The starting design is a 65-residue helical minibinder set against a DUF1349 domain-containing protein from Actinomycetota.

Target: MITGDWLNPPPSVRDDGSALLVTAAAGSDFWRTTSYGYDRDSGHALLSPFGPEAAVEVSFLADYDHQFDQAGLLVRLDETTWIKAGAEYCDGALQLGAVVTRGVSDWSSFPVPWTGREVTIRASRSGDAVTIRARAGDDPWQMIRLAPFPPAVEAAAGPYCCAPEREGLTVRFTRAAPAPPDEALHP

Starting binder: MTEEQREKLKQAIRELKQAAAETKSNALKSAFRRYLRGAKAHLAGNGTLPFETFYGNVQRVLAER

Predicted structure:
């Protein structure tokens, strides 16, 4: 059972016994400023405590078909300090990416051949940083982002989704769980 | 915001709407709509970039029409 506290409760949440099915509101997003000149803090996230020296993993499936359909993991201190990382449909391809926000947003993404596969995002806090790793199914982890994050503060993390350009995006979250932090940045 | 900046934003909004309607690219259509959201925010006093920076960003994306 996937539990937590909703940031911006979504229009629909249903637990079917094996997954949490979340439907994102039309126009929902997380973004601050960069290039586009606006702030949006209307994405949906199911948050649990996420302290220093810990990790969290979120697994999910979705049928992405509109620009910026997205699902993944949000790490959040407050409305101006957060990281979203996950899968995002962009320019006709499924991409992995992260947006690191420290007042304004910093976005990286790249295409992956993971259409139809279950994606897992892992965030691991150590010192002044969060390391984001991703995999499809049981494939090896790949690091997709190392991001600064305030050390020693209590934050929150959990599954997130956004549908900036349409309505009716439903994401199947199959797992959201704490995990031990990475033992090494470079295993 | 000056009256000149305000008029530039109103014109940018018209051009972004037209560009979004005319493009065959889903990616460009979405980009134009995001800048349109930013332009409307600036016109309403809620924009989050300095005017000249934001206006330059709009002109660059419109050049991709």
């Amino acid at each position: 059972m996937i539990t937590g506290d909703w940031l911006n409760p979504p229009p629909s949440v249903r637990d079917d016994g094996s997954a949490l099915l979340v439907t994102a509101a039309a126009g929902s997003d997380f973004w601050r400023t960069t290039s586009y000149g606006y702030d949006r803090d209307s994405g949906h996230a199911l948050l649990s405590p996420f302290g220093p020296e810990a990790a969290v993993e979120v697994s999910f499936l979705a049928d992405y078909d509109h620009q910026f359909d997205q699902a993944g993991l949000l790490v959040r201190l407050d409305e101006t300090t957060w990281i979203k990382a996950g899968a995002e449909y962009c320019d006709g391809a499924l991409q992995l990416g992260a947006v690191v926000t420290r007042g304004v947003s910093d976005w990286s993404s790249f295409p992956v051949p993971w259409t139809g596969r279950e994606v897992t995002i892992r965030a691991s806090r150590s010192g002044d940083a969060v390391t984001i790793r991703a995999r499809a199914g049981d494939d090896p982890w790949q690091m997709i982002r190392l991001a600064p994050f305030p050390p020693a503060v209590e934050a929150a993390a959990g599954p997130y989704c956004c549908a900036p350009e349409r309505e009716g995006l439903t994401v199947r979250f199959t797992r959201a769980a704490p995990a031990p932090p990475d033992e090494a940045l470079h295993p | 915001m000056t009256e000149e900046q305000r008029e530039k934003l109103k014109q940018a909004i018209r051009e972004l709407k037209q560009a979004a309607a005319e493009t065959k690219s889903n990616a460009l259509k979405s980009a134009f709509r995001r800048y349109l959201r930013g332009a409307k925010a600036h016109l309403a006093g809620n924009g989050t970039l300095p005017f000249e920076t934001f206006y330059g960003n709009v002109q660059r994306v419109l050049a991709e029409r």

The binder's second helix supplies most of the interface, with Arg33 and Arg34 forming salt bridges to target Glu165 and Asp29, respectively. The following loop and third helix meet the target loop spanning Thr33 to Tyr38. All structures and outcomes here are computed predictions, not laboratory measurements.

Problem: What does Thr48Phe do in the binder's loop?

Solution: It is computed to be strongly unfavorable. Thr48 hydrogen-bonds to target Thr33 and the backbone of Gly37 and Tyr38, whereas this candidate has no reliable placement. A bulky ring without threonine's hydroxyl probably cannot sustain that close, polar fit.

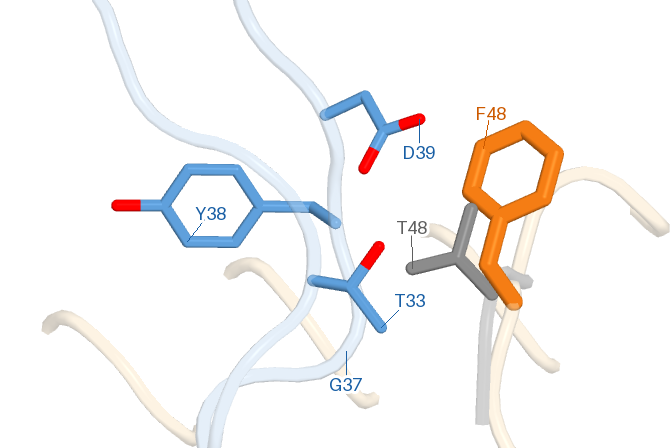
Thr48Phe, with the old side chain gray, the new one orange, and target Thr33, Gly37, Tyr38 and Asp39 blue. The close-ups each come from a single predicted structure, whose polar contacts are dashed; a bond that most other predictions lack is treated as absent in the text.

Problem: How does Ala41Asp fare in the second helix?

Solution: Predicted affinity is higher. Alanine makes no lasting contact, while aspartate forms a salt bridge with target Arg40, a plausible source of the gain. Asp41 enters the working design.

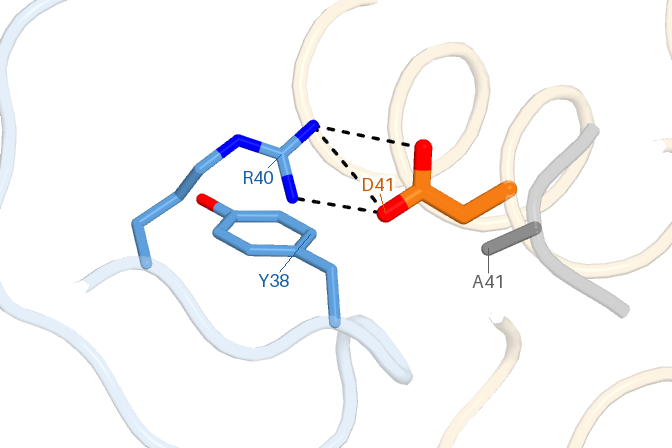
Ala41Asp beside target Tyr38 and Arg40.

Problem: What follows from Ala27Arg+Gly38Trp+Leu49Ser, across the second helix and loop?

Solution: The modelled interaction gets much weaker. Binder Ala27 grazes target Asp91, Gly38 skims the target loop, and Leu49 rests against it; the candidate cannot be placed with confidence. Tryptophan may crowd the loop while serine removes nonpolar packing, but their effects cannot be separated.

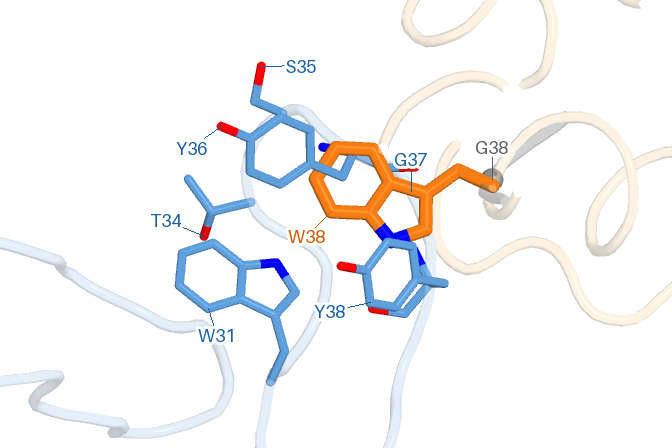
Gly38Trp, overlaid on the earlier pose, near target Trp31 and Thr34 through Tyr38.

Problem: What happens with Asn26Phe in the second helix?

Solution: The predicted effect is negative. Asparagine brushes target Gln67 and Asp91, and phenylalanine presses against these and Gly92. In this arrangement, the ring may be poorly matched to its polar neighbors.

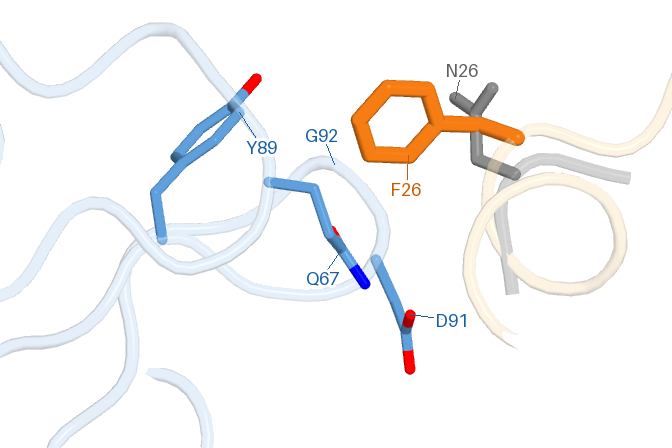
Asn26Phe with target Gln67, Tyr89, Asp91 and Gly92.

Problem: Where does His42Thr, late in the second helix, leave us?

Solution: Predicted affinity is about the same, and the change is not kept. Histidine lies against target Gly37 and threonine has no stable partner, suggesting that this contact contributes little.

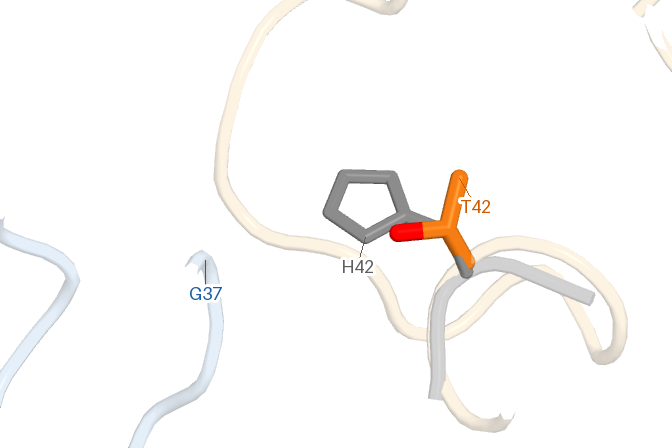
His42Thr near target Gly37.

Problem: What comes of Arg34Lys+Tyr35Asp+Asn57Thr, in the second and third helices?

Solution: The combination is predicted to impair binding severely. In the working design, Arg34 now pairs with target Glu88 and lies against Tyr36, Phe68 and Trp107, while binder Tyr35 and Asn57 hydrogen-bond to target Ser35. No dependable pose remains, and no single change can be blamed.

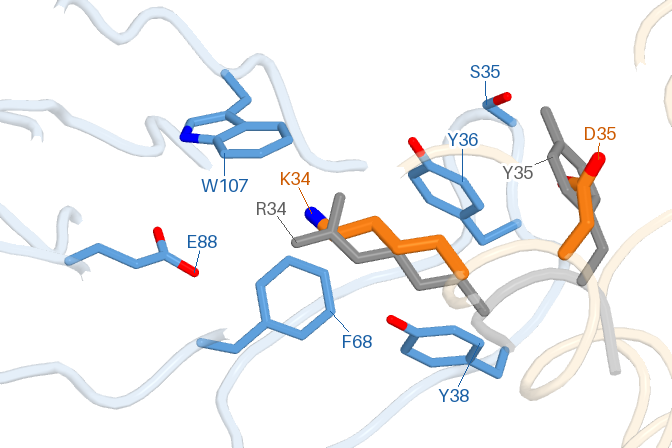
Arg34Lys+Tyr35Asp among target Ser35, Tyr36, Phe68, Glu88 and Trp107.

Problem: What does Tyr35His do in the second helix?

Solution: Predicted affinity is lower. Histidine keeps the hydrogen bond to target Ser35 and the contact with Tyr36, but loses tyrosine's packing against Ser35. The larger ring probably covers this loop better.

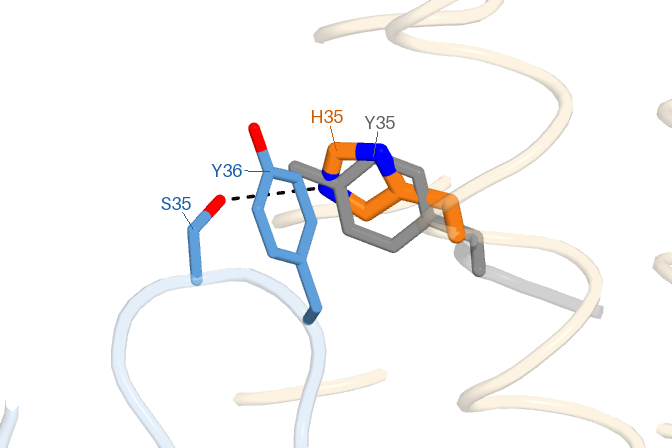
Tyr35His beside target Ser35 and Tyr36.

Problem: How does the neighboring change Arg34Met fare?

Solution: It is computed to be highly unfavorable. Methionine still meets target Tyr36 and Phe68, but the Glu88 salt bridge and Trp107 contact disappear, and binder Ser30 leaves target Phe68. A long, neutral chain apparently supplies only part of what arginine offers.

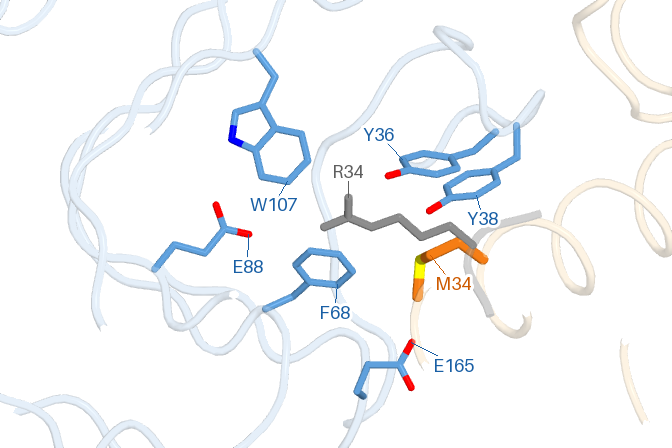
Arg34Met with target Tyr36, Phe68, Glu88 and Trp107.

Problem: What about His42Gln+Leu49Asp+Phe54Leu, running from the second helix to the third?

Solution: The predicted effect is strongly negative. His42 touches target Gly37, Leu49 covers target Thr33, Ser35 and Gly37, and Phe54 leans on target Tyr36; with the changes, the binder's placement becomes uncertain. Burying a charge and removing an aromatic ring could both contribute.

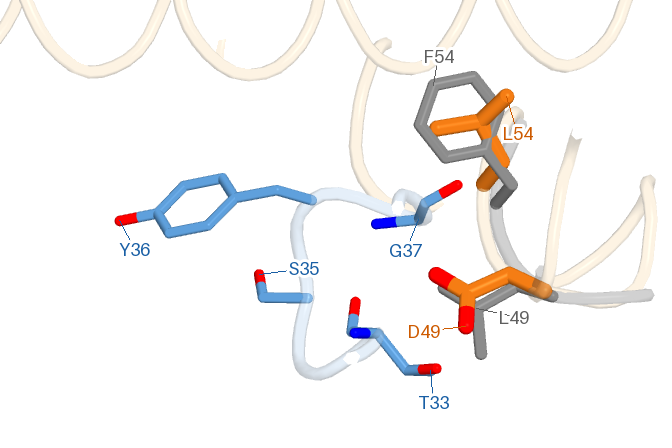
Leu49Asp+Phe54Leu, overlaid on the earlier pose, with target Thr33, Ser35, Tyr36 and Gly37.

Problem: What results from Asn26Thr+Arg34Ile+His42Ser, all in the second helix?

Solution: Predicted affinity is far lower. The pose shifts, Thr26 and Ser42 hold no steady contacts, and binder Ser30 loses target Phe68. Isoleucine retains target Tyr36 and Phe68 without Glu88 or Trp107, echoing methionine, although the accompanying changes may also matter.

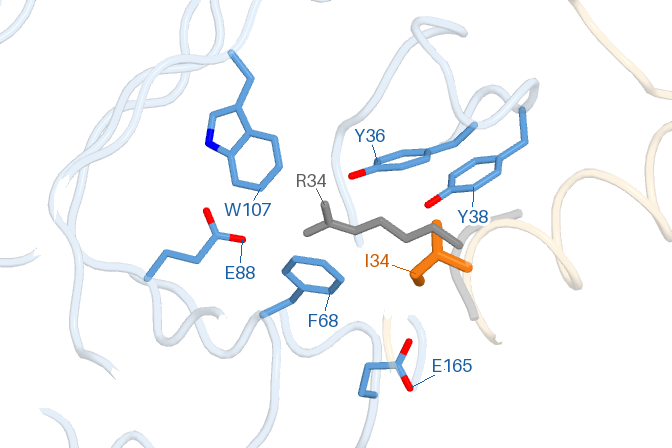
Arg34Ile among target Tyr36, Phe68, Glu88 and Trp107.

Problem: How does the binder's loop take Gly47Asn?

Solution: The modelled interaction gets weaker. Glycine's light touch on target Gly37 disappears. Binder Thr48 gains packing there but loses its hydrogen bond to target Thr33, while binder Arg37 and His42 lose target Glu165 and Gly37, respectively. Glycine may permit a loop shape that positions these other residues.

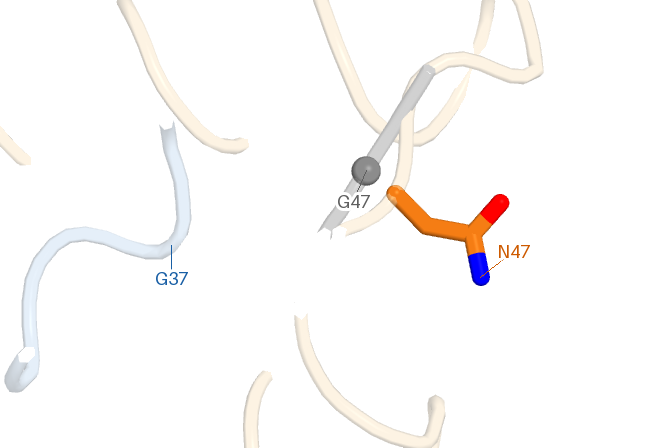
Gly47Asn near target Gly37.

Problem: What should we expect of Arg34Gln?

Solution: It is predicted to impair binding greatly. Glutamine keeps target Tyr36 and Phe68 and adds a hydrogen bond to Tyr38, but gives up Glu88 and Trp107; binder Ser30 again loses target Phe68. Neutral polarity seems a poor substitute for arginine's charge and reach.

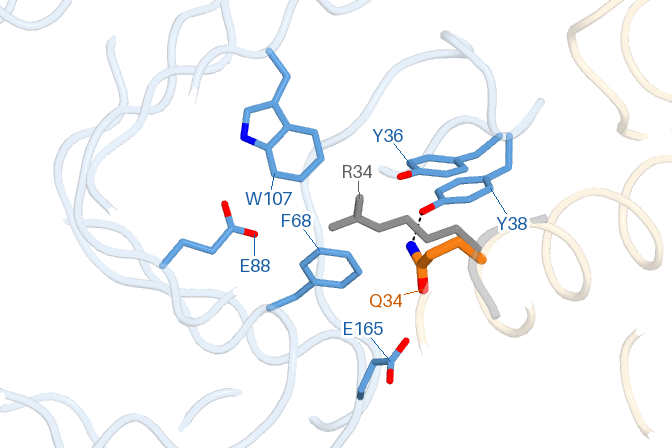
Arg34Gln with target Tyr36, Tyr38, Phe68, Glu88 and Trp107.

Problem: What does Thr48Tyr do in the loop?

Solution: The modelled interaction gets far weaker. Threonine's hydrogen bonds to the target loop, and its packing against target Thr33, Tyr38 and Asp39, give way to an unresolved pose. Tyrosine fares like phenylalanine despite its hydroxyl, so size and geometry probably matter.

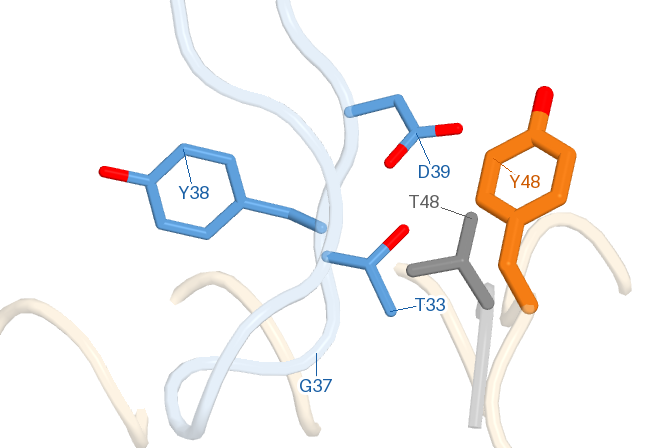
Thr48Tyr beside target Thr33, Gly37, Tyr38 and Asp39.

Problem: How does the second helix respond to Arg33Lys+Arg34Met+His42Tyr?

Solution: This candidate is computed to be very unfavorable. Lys33 only grazes target Glu165, formerly a salt-bridge partner, and Tyr42 loses target Gly37. Binder Ser30 and Leu49 leave target Phe68 and Ser35, respectively. Met34 keeps the aromatic contacts, even target Trp107, so the missing Glu88 salt bridge is again a suspect, though not isolated here.

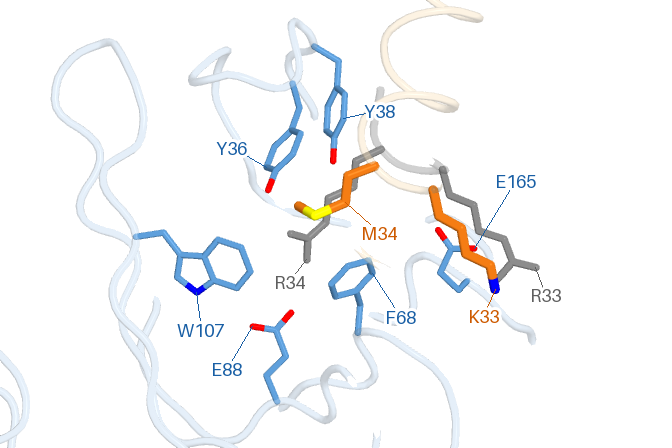
Arg33Lys+Arg34Met with target Tyr36, Phe68, Glu88, Trp107 and Glu165.

Problem: What follows from Asn26Phe+Ala31Asp+Thr53Glu, in the second and third helices?

Solution: The combination is predicted to improve binding, and all three changes join the working design. Where asparagine brushes target Gln67 and Asp91, Phe26 settles against target Cys90, Asp91 and Ala93. Asp31 hydrogen-bonds to target Tyr36, where alanine has no partner, and position 53 makes no lasting contact before or after. Since Asn26Phe alone is unfavorable, its companions appear necessary, perhaps through the new hydrogen bond or by helping the ring find a less polar patch. Their individual shares are unknown.

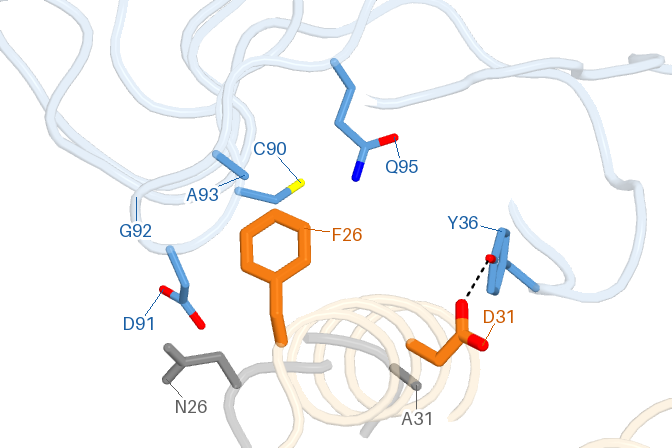
Asn26Phe+Ala31Asp with target Tyr36, Cys90, Asp91 and Ala93.

Problem: What does Arg33Lys do by itself?

Solution: The predicted effect is neutral, and arginine stays. In this working design Arg33 rests on target Phe68, whereas lysine just reaches target Glu165. Neither contact appears decisive.

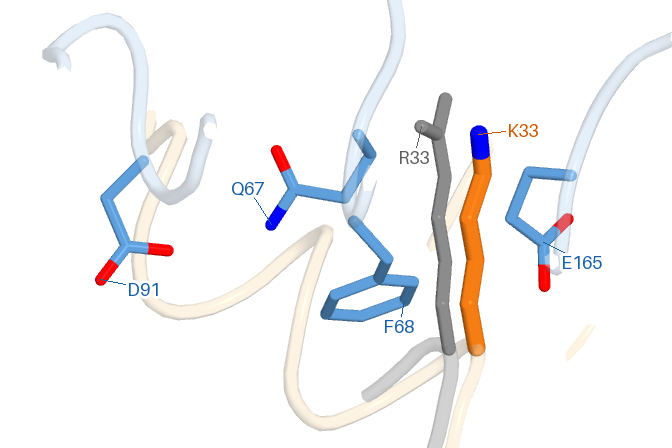
Arg33Lys near target Gln67, Phe68, Asp91 and Glu165.

Problem: What comes of Glu7Lys+Ala21Lys+Arg33Lys, in the first and second helices?

Solution: Predicted affinity is much lower. Positions 7 and 21 have no steady target contact in either design, Lys33 loses target Phe68, and binder His42 loses target Gly37. Similar losses are tolerated in other candidates, so the contacts do not explain this drop.

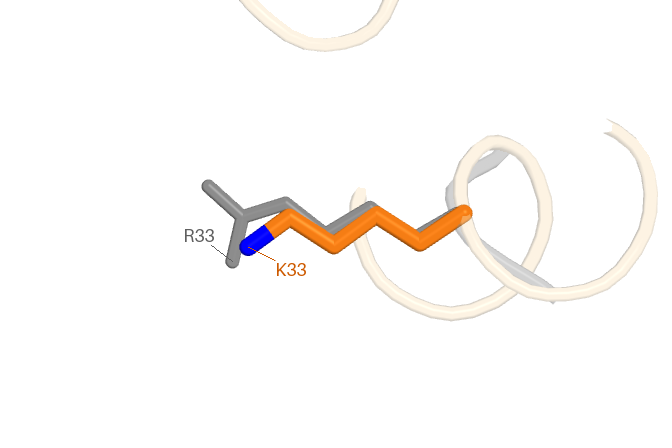
Arg33Lys, with the old binder overlaid on the new pose and no target residue close enough to draw.

The best design overall carries Asn26Phe+Ala31Asp+Ala41Asp+Thr53Glu, with higher predicted affinity than the start and a confidently modelled interface.

Final binder: MTEEQREKLKQAIRELKQAAAETKSFALKSDFRRYLRGAKDHLAGNGTLPFEEFYGNVQRVLAER

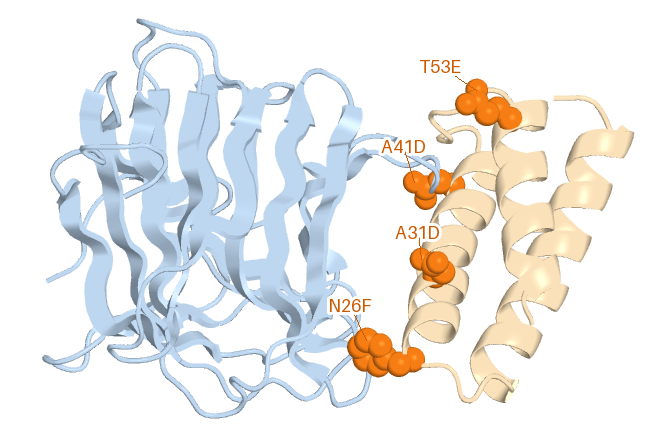
The final complex, with the target pale blue, the binder pale orange, and side chains that differ from the start as orange spheres.

The predictions favor a binder that pairs with the target's charges while fitting closely around its Thr33 to Tyr38 loop. On the second helix, that means arginine at 34 to reach target Glu88 among the aromatic rings, tyrosine at 35 against target Ser35 and Tyr36, and aspartate at 41 opposite target Arg40. Binder Arg37 bridges to target Asp29 and Glu165, though no candidate tests it. Phe26, Asp31 and Glu53 are favored as a set, while positions 33 and 42 tolerate lysine and threonine, respectively.

In the binder's loop, the predictions favor glycine at 47 and a small, hydrogen-bonding threonine at 48. Nonpolar Leu49 and Phe54 and polar Asn57 also meet the target loop, although they are changed only in combinations. The changes to avoid, on these predictions, are neutral replacements for Arg34, aromatic rings at 48, and combinations that put bulk at 38, polar side chains at 49, or extra lysines on the first helix.